Q: What surface does the binder cover on this putative cofilin/tropomyosin-type actin-binding protein from Hamiltosporidium?

Target: MAHETVGLDEVKRESEKLKRRESIFVIFNIPSFKPVEFAILDTYERTNSSASGDAMDEKEMRKIFDICKSKIKKNSCCYVIYDFGFYRNDRAFRNMVCLITYIPDDHCSANDRVIYSNSGLLLTSSLSISKQMTFNSFEEFTFNNLVERCSSHKKN

Starting binder, an 86-residue minibinder: QSPALRRLQRLLDEAENSGDKESFYEAFRYFILYVYNDNNVEEPEADDEDFFDYFFFSNGKDLEAISYDDLADILRFLIALLEAIQ

The predicted pose of the binder on its target:
Amino acid sequence: MAHETVGLDEVKRESEKLKRRESIFVIFNIPSFKPVEFAILDTYERTNSSASGDAMDEKEMRKIFDICKSKIKKNSCCYVIYDFGFYRNDRAFRNMVCLITYIPDDHCSANDRVIYSNSGLLLTSSLSISKQMTFNSFEEFTFNNLVERCSSHKKN
Amino acid sequence: QSPALRRLQRLLDEAENSGDKESFYEAFRYFILYVYNDNNVEEPEADDEDFFDYFFFSNGKDLEAISYDDLADILRFLIALLEAIQ
């Protein structure tokens, strides 16, 4: 019998909503690899006032990031699709859709590290997301590090 | 059904029949080279061995720690995901 993925269509749907500026972040994980299963853990809906695509106040951007980080389980692997707003160097505001892979090295299994790192590669293609980055500790997952990674010319 | 996906499925089938962890590493190697080099290329390019060595040094400790049964399940998961996105 053919095996089908569970929840991948939901992840794709939430990713498309984010790209339409309807949400700022989507958190999902892989609760099962037999069968293949993805699950939406949380989303952050964009308010009417922030839906315009205009530059956002940095204090508000940091607040939303803090909310995202508070929803991540520190000891478990997950993915975050993030419509990340930041200021380049000094004044140019940018938004960049990122796929963030969170793999807490101290707490996740070898199975999970292999699954998440390799599935992340496939997910960037499937979701048409060009910016991918990995964080290996909760302390490393910070707003400033996202700014640095998104400002880099390298794809790492 | 792409030729790369059929080859990967064949490598997994051979690995499961062999009962040999090295056969699973070959299937993983092909998956990595296919995904990293050119998601659409049937045959990876001339630097395939160097790329596998890089990946194995980065992930090899984990691959060695994973049981035979879990390696089979993980590769099956990755193949199913690859099939689902094509």

A: Mainly the target's helical stretch from Ala110 to Ser126, plus a neighbouring loop carrying Phe33 and Lys34. The binder meets it with its second, third and fourth helices and a loop. All structures and binding changes here are computed predictions, not laboratory measurements.

Q: Would changing the binder's Ile85 to Leu and Gln86 to Asp hurt its grip?

A: No, predicted binding holds steady. At the end of the fourth helix, Leu85 keeps isoleucine's contacts with the target's Leu122 and Ser126 and adds its Leu8, while the binder's Ala84 loses the target's Thr5. Neither residue at 86 makes a lasting contact. The starting design remains the parent sequence.

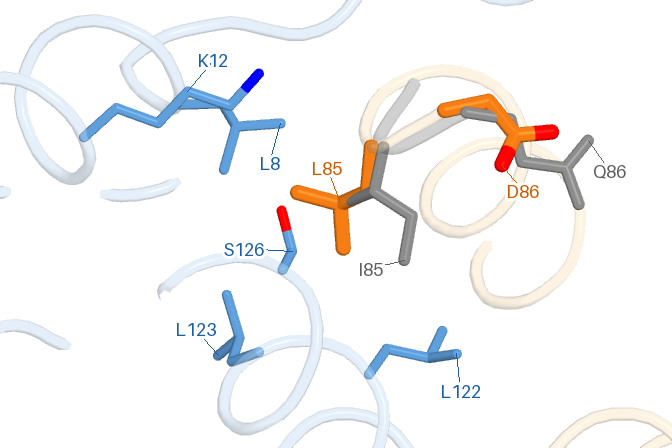
Ile85 to Leu and Gln86 to Asp near the target's Leu8, Leu122 and Ser126, with old side chains gray, new ones orange and target residues blue. Each close-up shows one of several predicted models, with close polar atoms joined by dashes; the text follows the consensus of the predictions, so the two can differ.

Q: Is Phe31 to Asn with Asp73 to Phe favourable or unfavourable?

A: Unfavourable, by prediction. In the second helix, Phe31 lies against the target's Asn118 and Leu122, and the smaller, polar asparagine holds neither. Phe73 touches the target's Phe33 and Lys34 but cannot keep aspartate's salt bridge to that lysine. Either loss could be responsible.

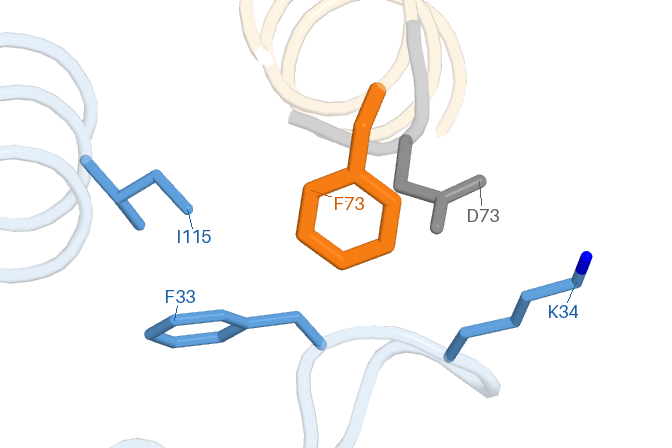
Asp73 to Phe beside the target's Phe33, Lys34 and Ile115.

Q: Does Tyr30 to Phe make the binder bind better?

A: No, modelled binding stays about the same. Neither ring at this second-helix position engages the target, so the hydroxyl is probably dispensable.

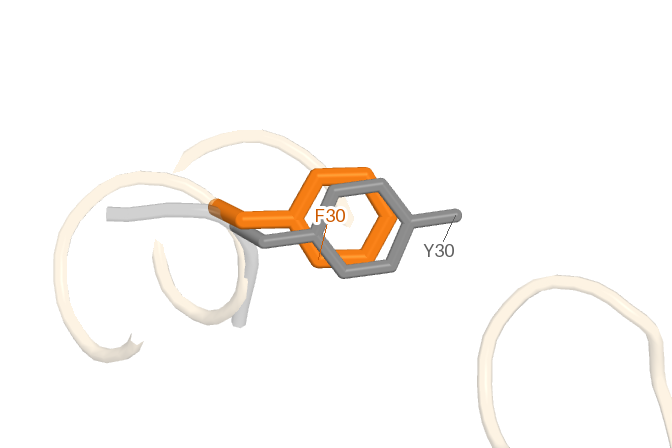
Tyr30 to Phe, with no target residue near enough to draw.

Q: Would Asp70 to Glu with Ile85 to Val weaken the grip?

A: No, it is expected to hold. In the fourth helix, Glu70 preserves the hydrogen bond to the target's Asn111, though not aspartate's packing against it. The shorter Val85 still reaches the target's Ser126 but loses its Leu122. The parent sequence is unchanged.

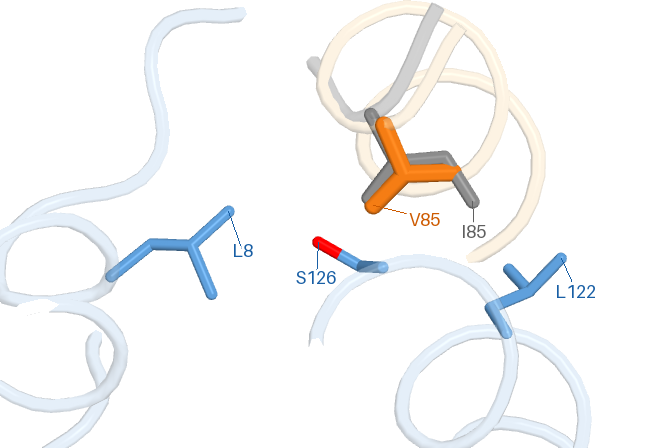
Ile85 to Val near the target's Leu8, Leu122 and Ser126.

Q: How would you class Phe31 to Tyr, favourable or unfavourable?

A: Neither; the prediction looks neutral. The ring still rests on the target's Asn118 and Leu122, and the hydroxyl adds a hydrogen bond to that asparagine's backbone. The bond may only repay the cost of taking the hydroxyl out of water. Phe31 stays.

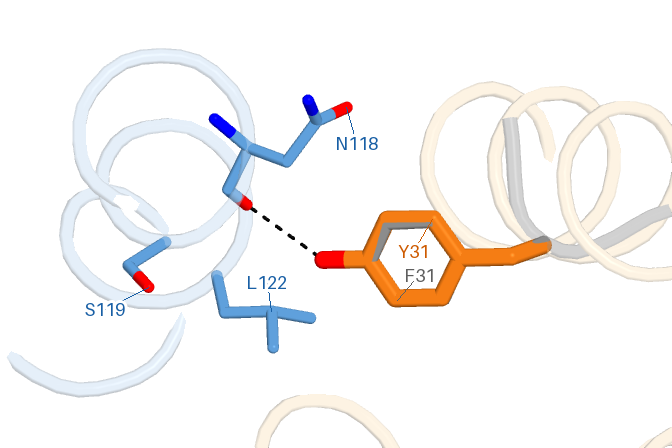
Phe31 to Tyr against the target's Asn118, Ser119 and Leu122.

Q: Does Lys61 to Ile improve binding?

A: Yes, predicted binding rises greatly. Lysine in this binder loop has no stable partner, whereas isoleucine settles against the target's Val114, a natural hydrophobic match. The binder's Ile32 also gains the target's Asn118, and its Phe55 gains the target's Ser117 and Leu121. This broader packing seems to outweigh a lost salt bridge between the binder's Asp62 and the target's Arg113. The mutant becomes the parent sequence.

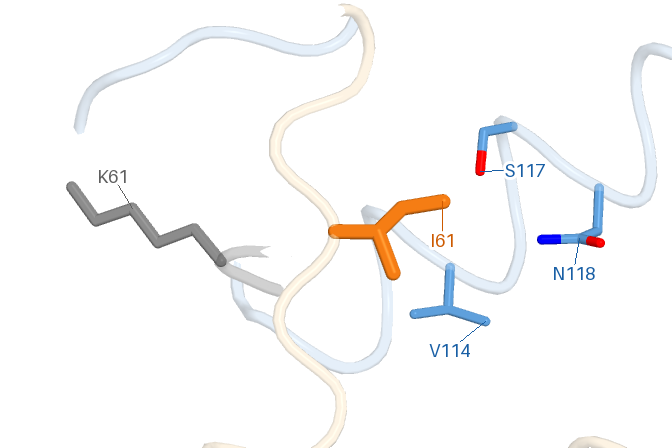
Lys61 to Ile near the target's Val114, Ser117 and Asn118, with the old binder laid onto the new pose.

Q: Would Glu43 to Lys with Asp70 to Glu hurt the grip?

A: Yes, it is predicted to weaken binding greatly. Position 43, in a binder loop, has no steady target contact with either charge. Glu70 touches the target's Asn111, but this time without the hydrogen bond. That loss or the charge reversal could matter, and this mutant cannot separate them.

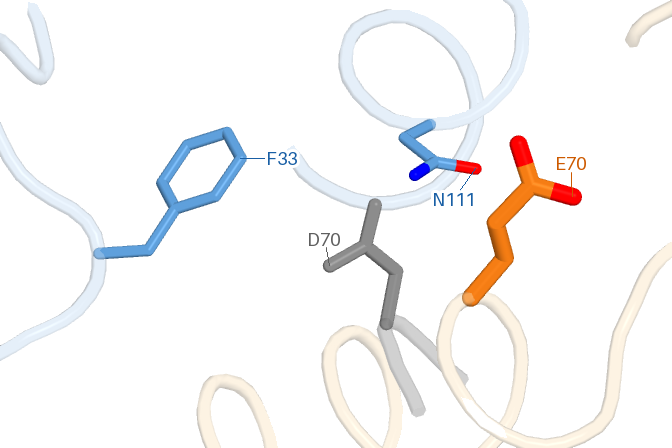
Asp70 to Glu beside the target's Phe33 and Asn111.

Q: Is Asn39 to Ile with Asp70 to Gln favourable or unfavourable?

A: Strongly unfavourable in the model. Asn39, in the second helix, only grazes the target's Leu121, Thr124 and Ser125, and isoleucine grazes just the serine. Gln70 stays against the target's Asn111 but gives up both the charge and the hydrogen bond, a plausible cost that is not isolated here.

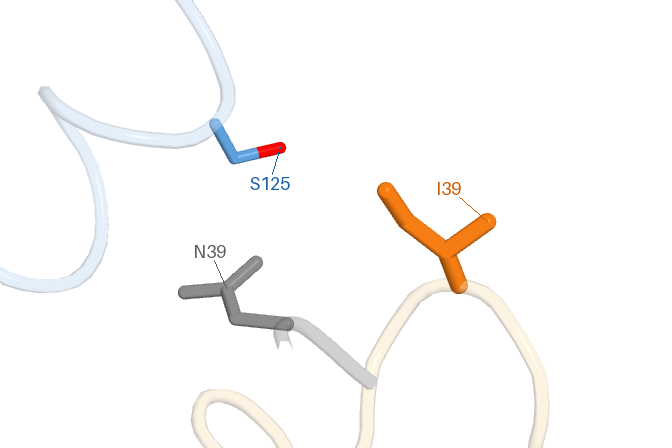
Asn39 to Ile near the target's Ser125, with the old binder laid onto the new pose.

Q: Does Asp70 to Tyr with Asp73 to Asn make it bind better?

A: No, it is predicted to bind far worse. In the parent sequence, these aspartates supply the hydrogen bond to the target's Asn111 and the salt bridge to its Lys34. Removing both charges may unsettle this polar edge, but the mutant's placement is too uncertain to describe new contacts.

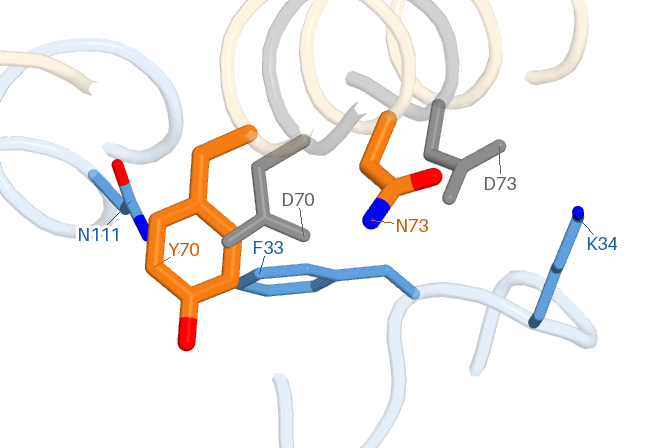
Asp70 to Tyr and Asp73 to Asn near the target's Phe33, Lys34 and Asn111.

Q: Would Phe28 to Val with Glu43 to Ile loosen the hold?

A: Yes, modelled binding drops sharply. Phe28 reaches from the second helix to the target's Val114, and valine appears too short to do so. The binder's Phe31 also loses the target's Leu122. Ile43, like the glutamate, has no lasting partner, though removing the charge could still contribute.

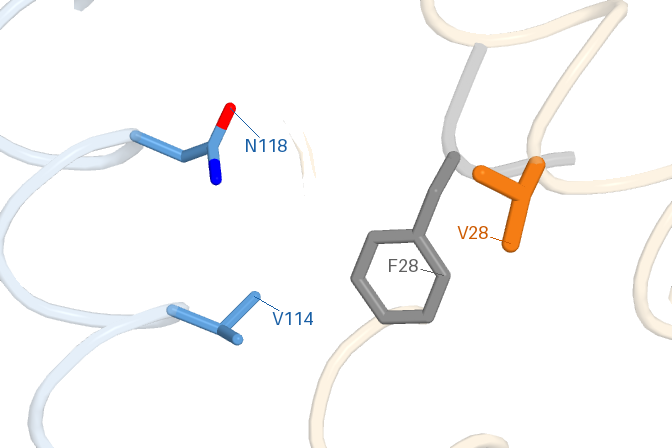
Phe28 to Val near the target's Val114 and Asn118.

Q: Favourable or unfavourable: Ile74 to Gln with Glu83 to Leu?

A: Very unfavourable, as computed. Both sit in the fourth helix. Ile74 fits against the target's Phe33, Asn111 and Ile115; glutamine hydrogen-bonds to the asparagine and adds the target's Val114, but loses the phenylalanine. Leu83 gives up glutamate's hydrogen bond to the target's His3. A polar group among hydrophobic neighbours and the missing histidine bond are both possible causes.

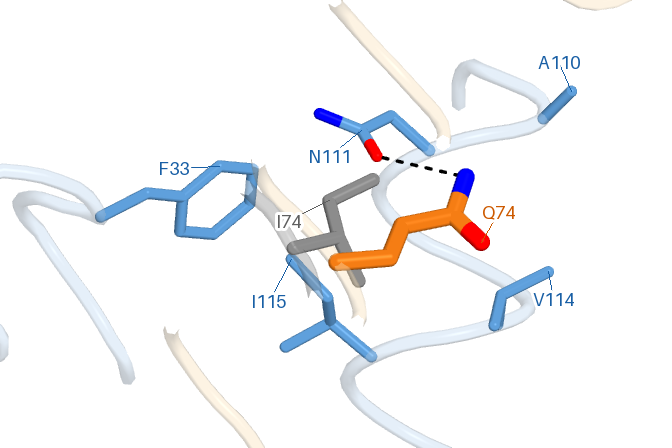
Ile74 to Gln among the target's Phe33, Asn111, Val114 and Ile115.

Q: Does Glu83 to Asp with Ile85 to Leu improve binding?

A: Yes, predicted binding goes up. Asp83 keeps the hydrogen bond to the target's His3 with a shorter side chain, and Leu85 adds the target's Leu8 to its Leu122 and Ser126. The binder's Leu81 also gains that Leu8, and its Phe51 gains the target's Leu121. Leu85 appeared earlier in a neutral mutant, so neither substitution earns sole credit. Both join Ile61 in the parent sequence.

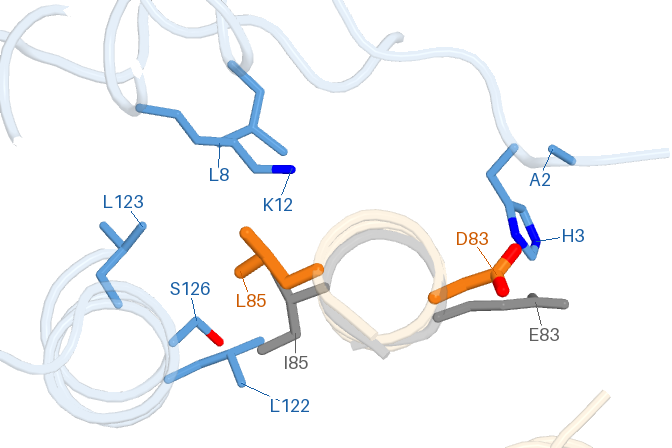
Glu83 to Asp and Ile85 to Leu near the target's His3, Leu8, Leu122 and Ser126.

Q: Would Glu43 to Lys alone hurt the grip?

A: Yes, expected binding falls steeply. Neither side chain holds the target, so direct contacts do not explain it, although the binder's Ile32, Phe51 and Ile66 each lose a contact. Since all the mutants with lysine or isoleucine here fare badly, the negative charge may support the loop's shape or attract the target from a distance.

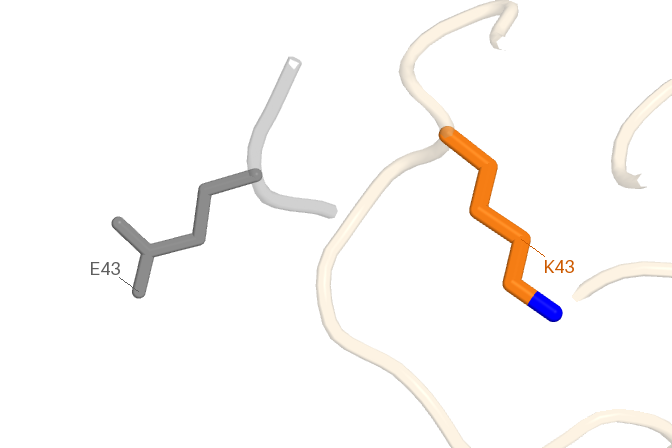
Glu43 to Lys, with the old binder laid onto the new pose and no target residue near enough to draw.

Q: Is Asn39 to Gly favourable or unfavourable?

A: Neither; it is predicted to be neutral. Asn39 now rests on the target's Ser125, and glycine drops that contact, which suggests it contributes little. The parent sequence keeps asparagine.

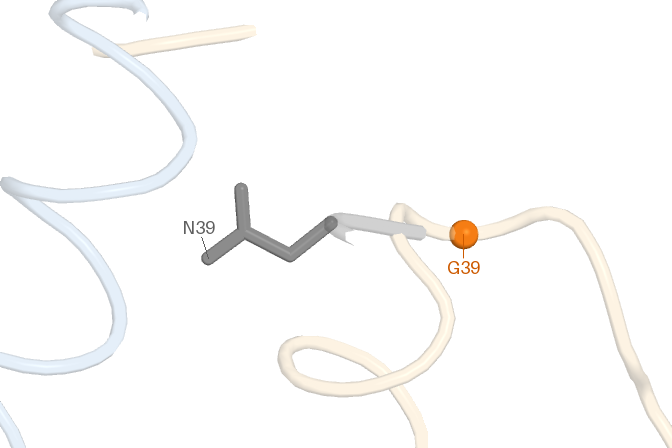
Asn39 to Gly, with the old binder laid onto the new pose and no target residue in drawing range.

Q: Does Asp20 to Lys with Val41 to Ile make it bind better?

A: No, computed binding is much worse. Both are loop positions. Residue 20 has no steady target contact before or after, and Ile41 merely brushes the target's Leu121, which valine does not hold. The binder's Ile32, Phe51 and Phe55 each lose a contact on the target helix, for reasons the local contacts leave unclear.

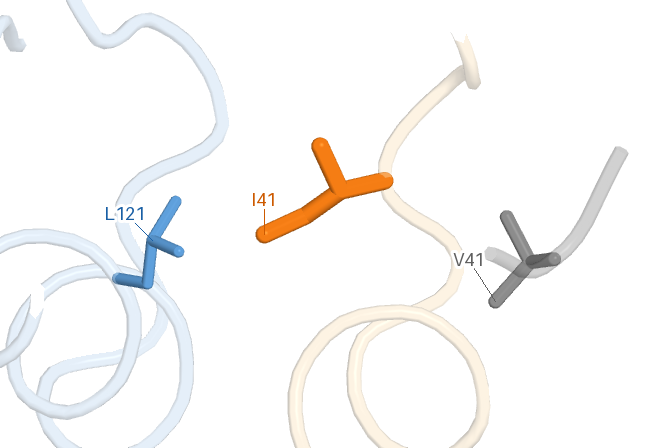
Val41 to Ile near the target's Leu121, with the old binder laid onto the new pose.

Q: Would Phe55 to Tyr with Ile66 to Val hurt the grip?

A: Yes, predicted binding weakens. Phe55, in the third helix, covers the target's Ser117, Asn118 and Leu121. Tyrosine hydrogen-bonds to the asparagine but packs only against the leucine. In the loop, Val66 keeps the target's Ala110 and Asn111 but loses its Val114. The new bond apparently fails to make up for the combined packing losses.

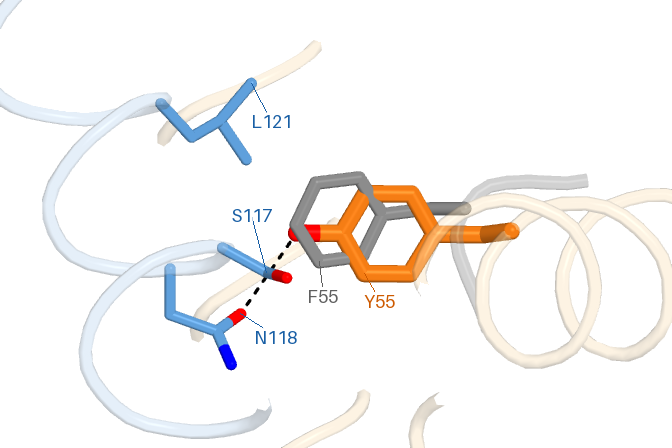
Phe55 to Tyr against the target's Ser117, Asn118 and Leu121.

Q: Is Tyr54 to Glu with Ala80 to Thr favourable or unfavourable?

A: Unfavourable in the prediction. Tyr54, in the third helix, skims the target's Lys155 and Asn156, and glutamate forms no salt bridge in its place. In the fourth helix, Thr80 touches the target's Val36 where alanine touches its His3. The extra bulk or the lost ring might shift the fit.

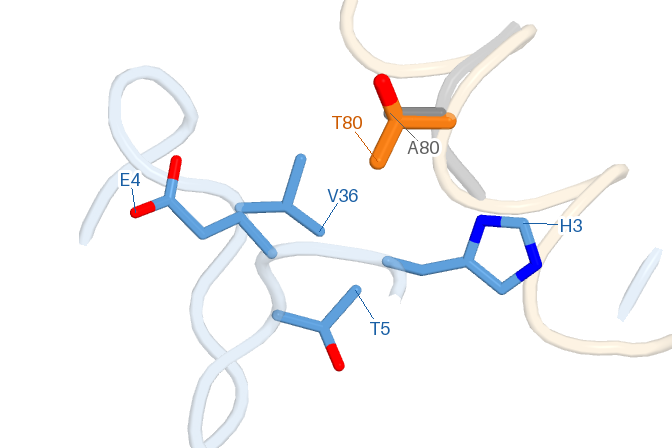
Ala80 to Thr near the target's His3, Thr5 and Val36.

Q: Which design comes out best overall?

A: The one carrying Lys61 to Ile, Glu83 to Asp and Ile85 to Leu. It is predicted to bind far better than the start, with a confidently modelled interface.

Final binder: QSPALRRLQRLLDEAENSGDKESFYEAFRYFILYVYNDNNVEEPEADDEDFFDYFFFSNGIDLEAISYDDLADILRFLIALLDALQ

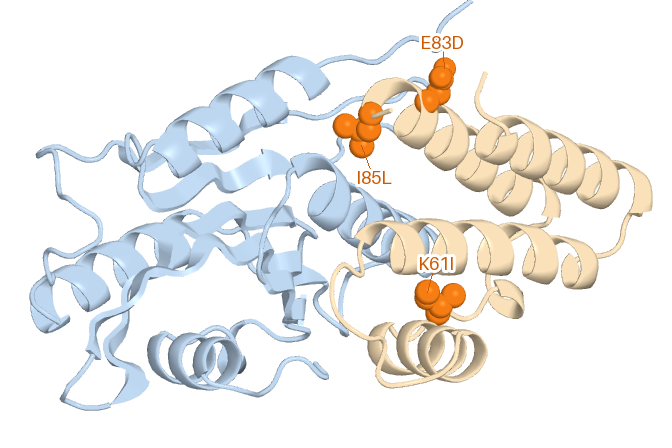
The final complex, with the target pale blue, the binder pale orange and side chains that differ from the start as orange spheres.

Q: What does this target want from a binder?

A: The predictions favour broad hydrophobic cover of the target helix. The binder's Phe28, Ile61 and Ile66 gather around the target's Val114, with isoleucine at 61 the clearest single gain. Its Phe31, Ile32, Val35, Phe51 and Phe55 cover the target's Asn118, Leu121 and Leu122, and position 31 also tolerates tyrosine. The binder's Ile74, Phe77, Leu81 and Leu85 extend the packing from the target's Phe33 and Ile115 to its Leu8.

At the edges, they favour acidic binder residues: Asp70 for the target's Asn111, Asp73 for its Lys34, Asp83 for its His3 and Glu45 for its Lys155. The binder's Glu43 is worth keeping despite having no direct partner, while its positions 30 and 39 look more forgiving.

They disfavour reversing the charge at 43 and, on the evidence of paired substitutions, removing the edge acids, shrinking the central hydrophobic side chains or trading their packing for a hydrogen bond.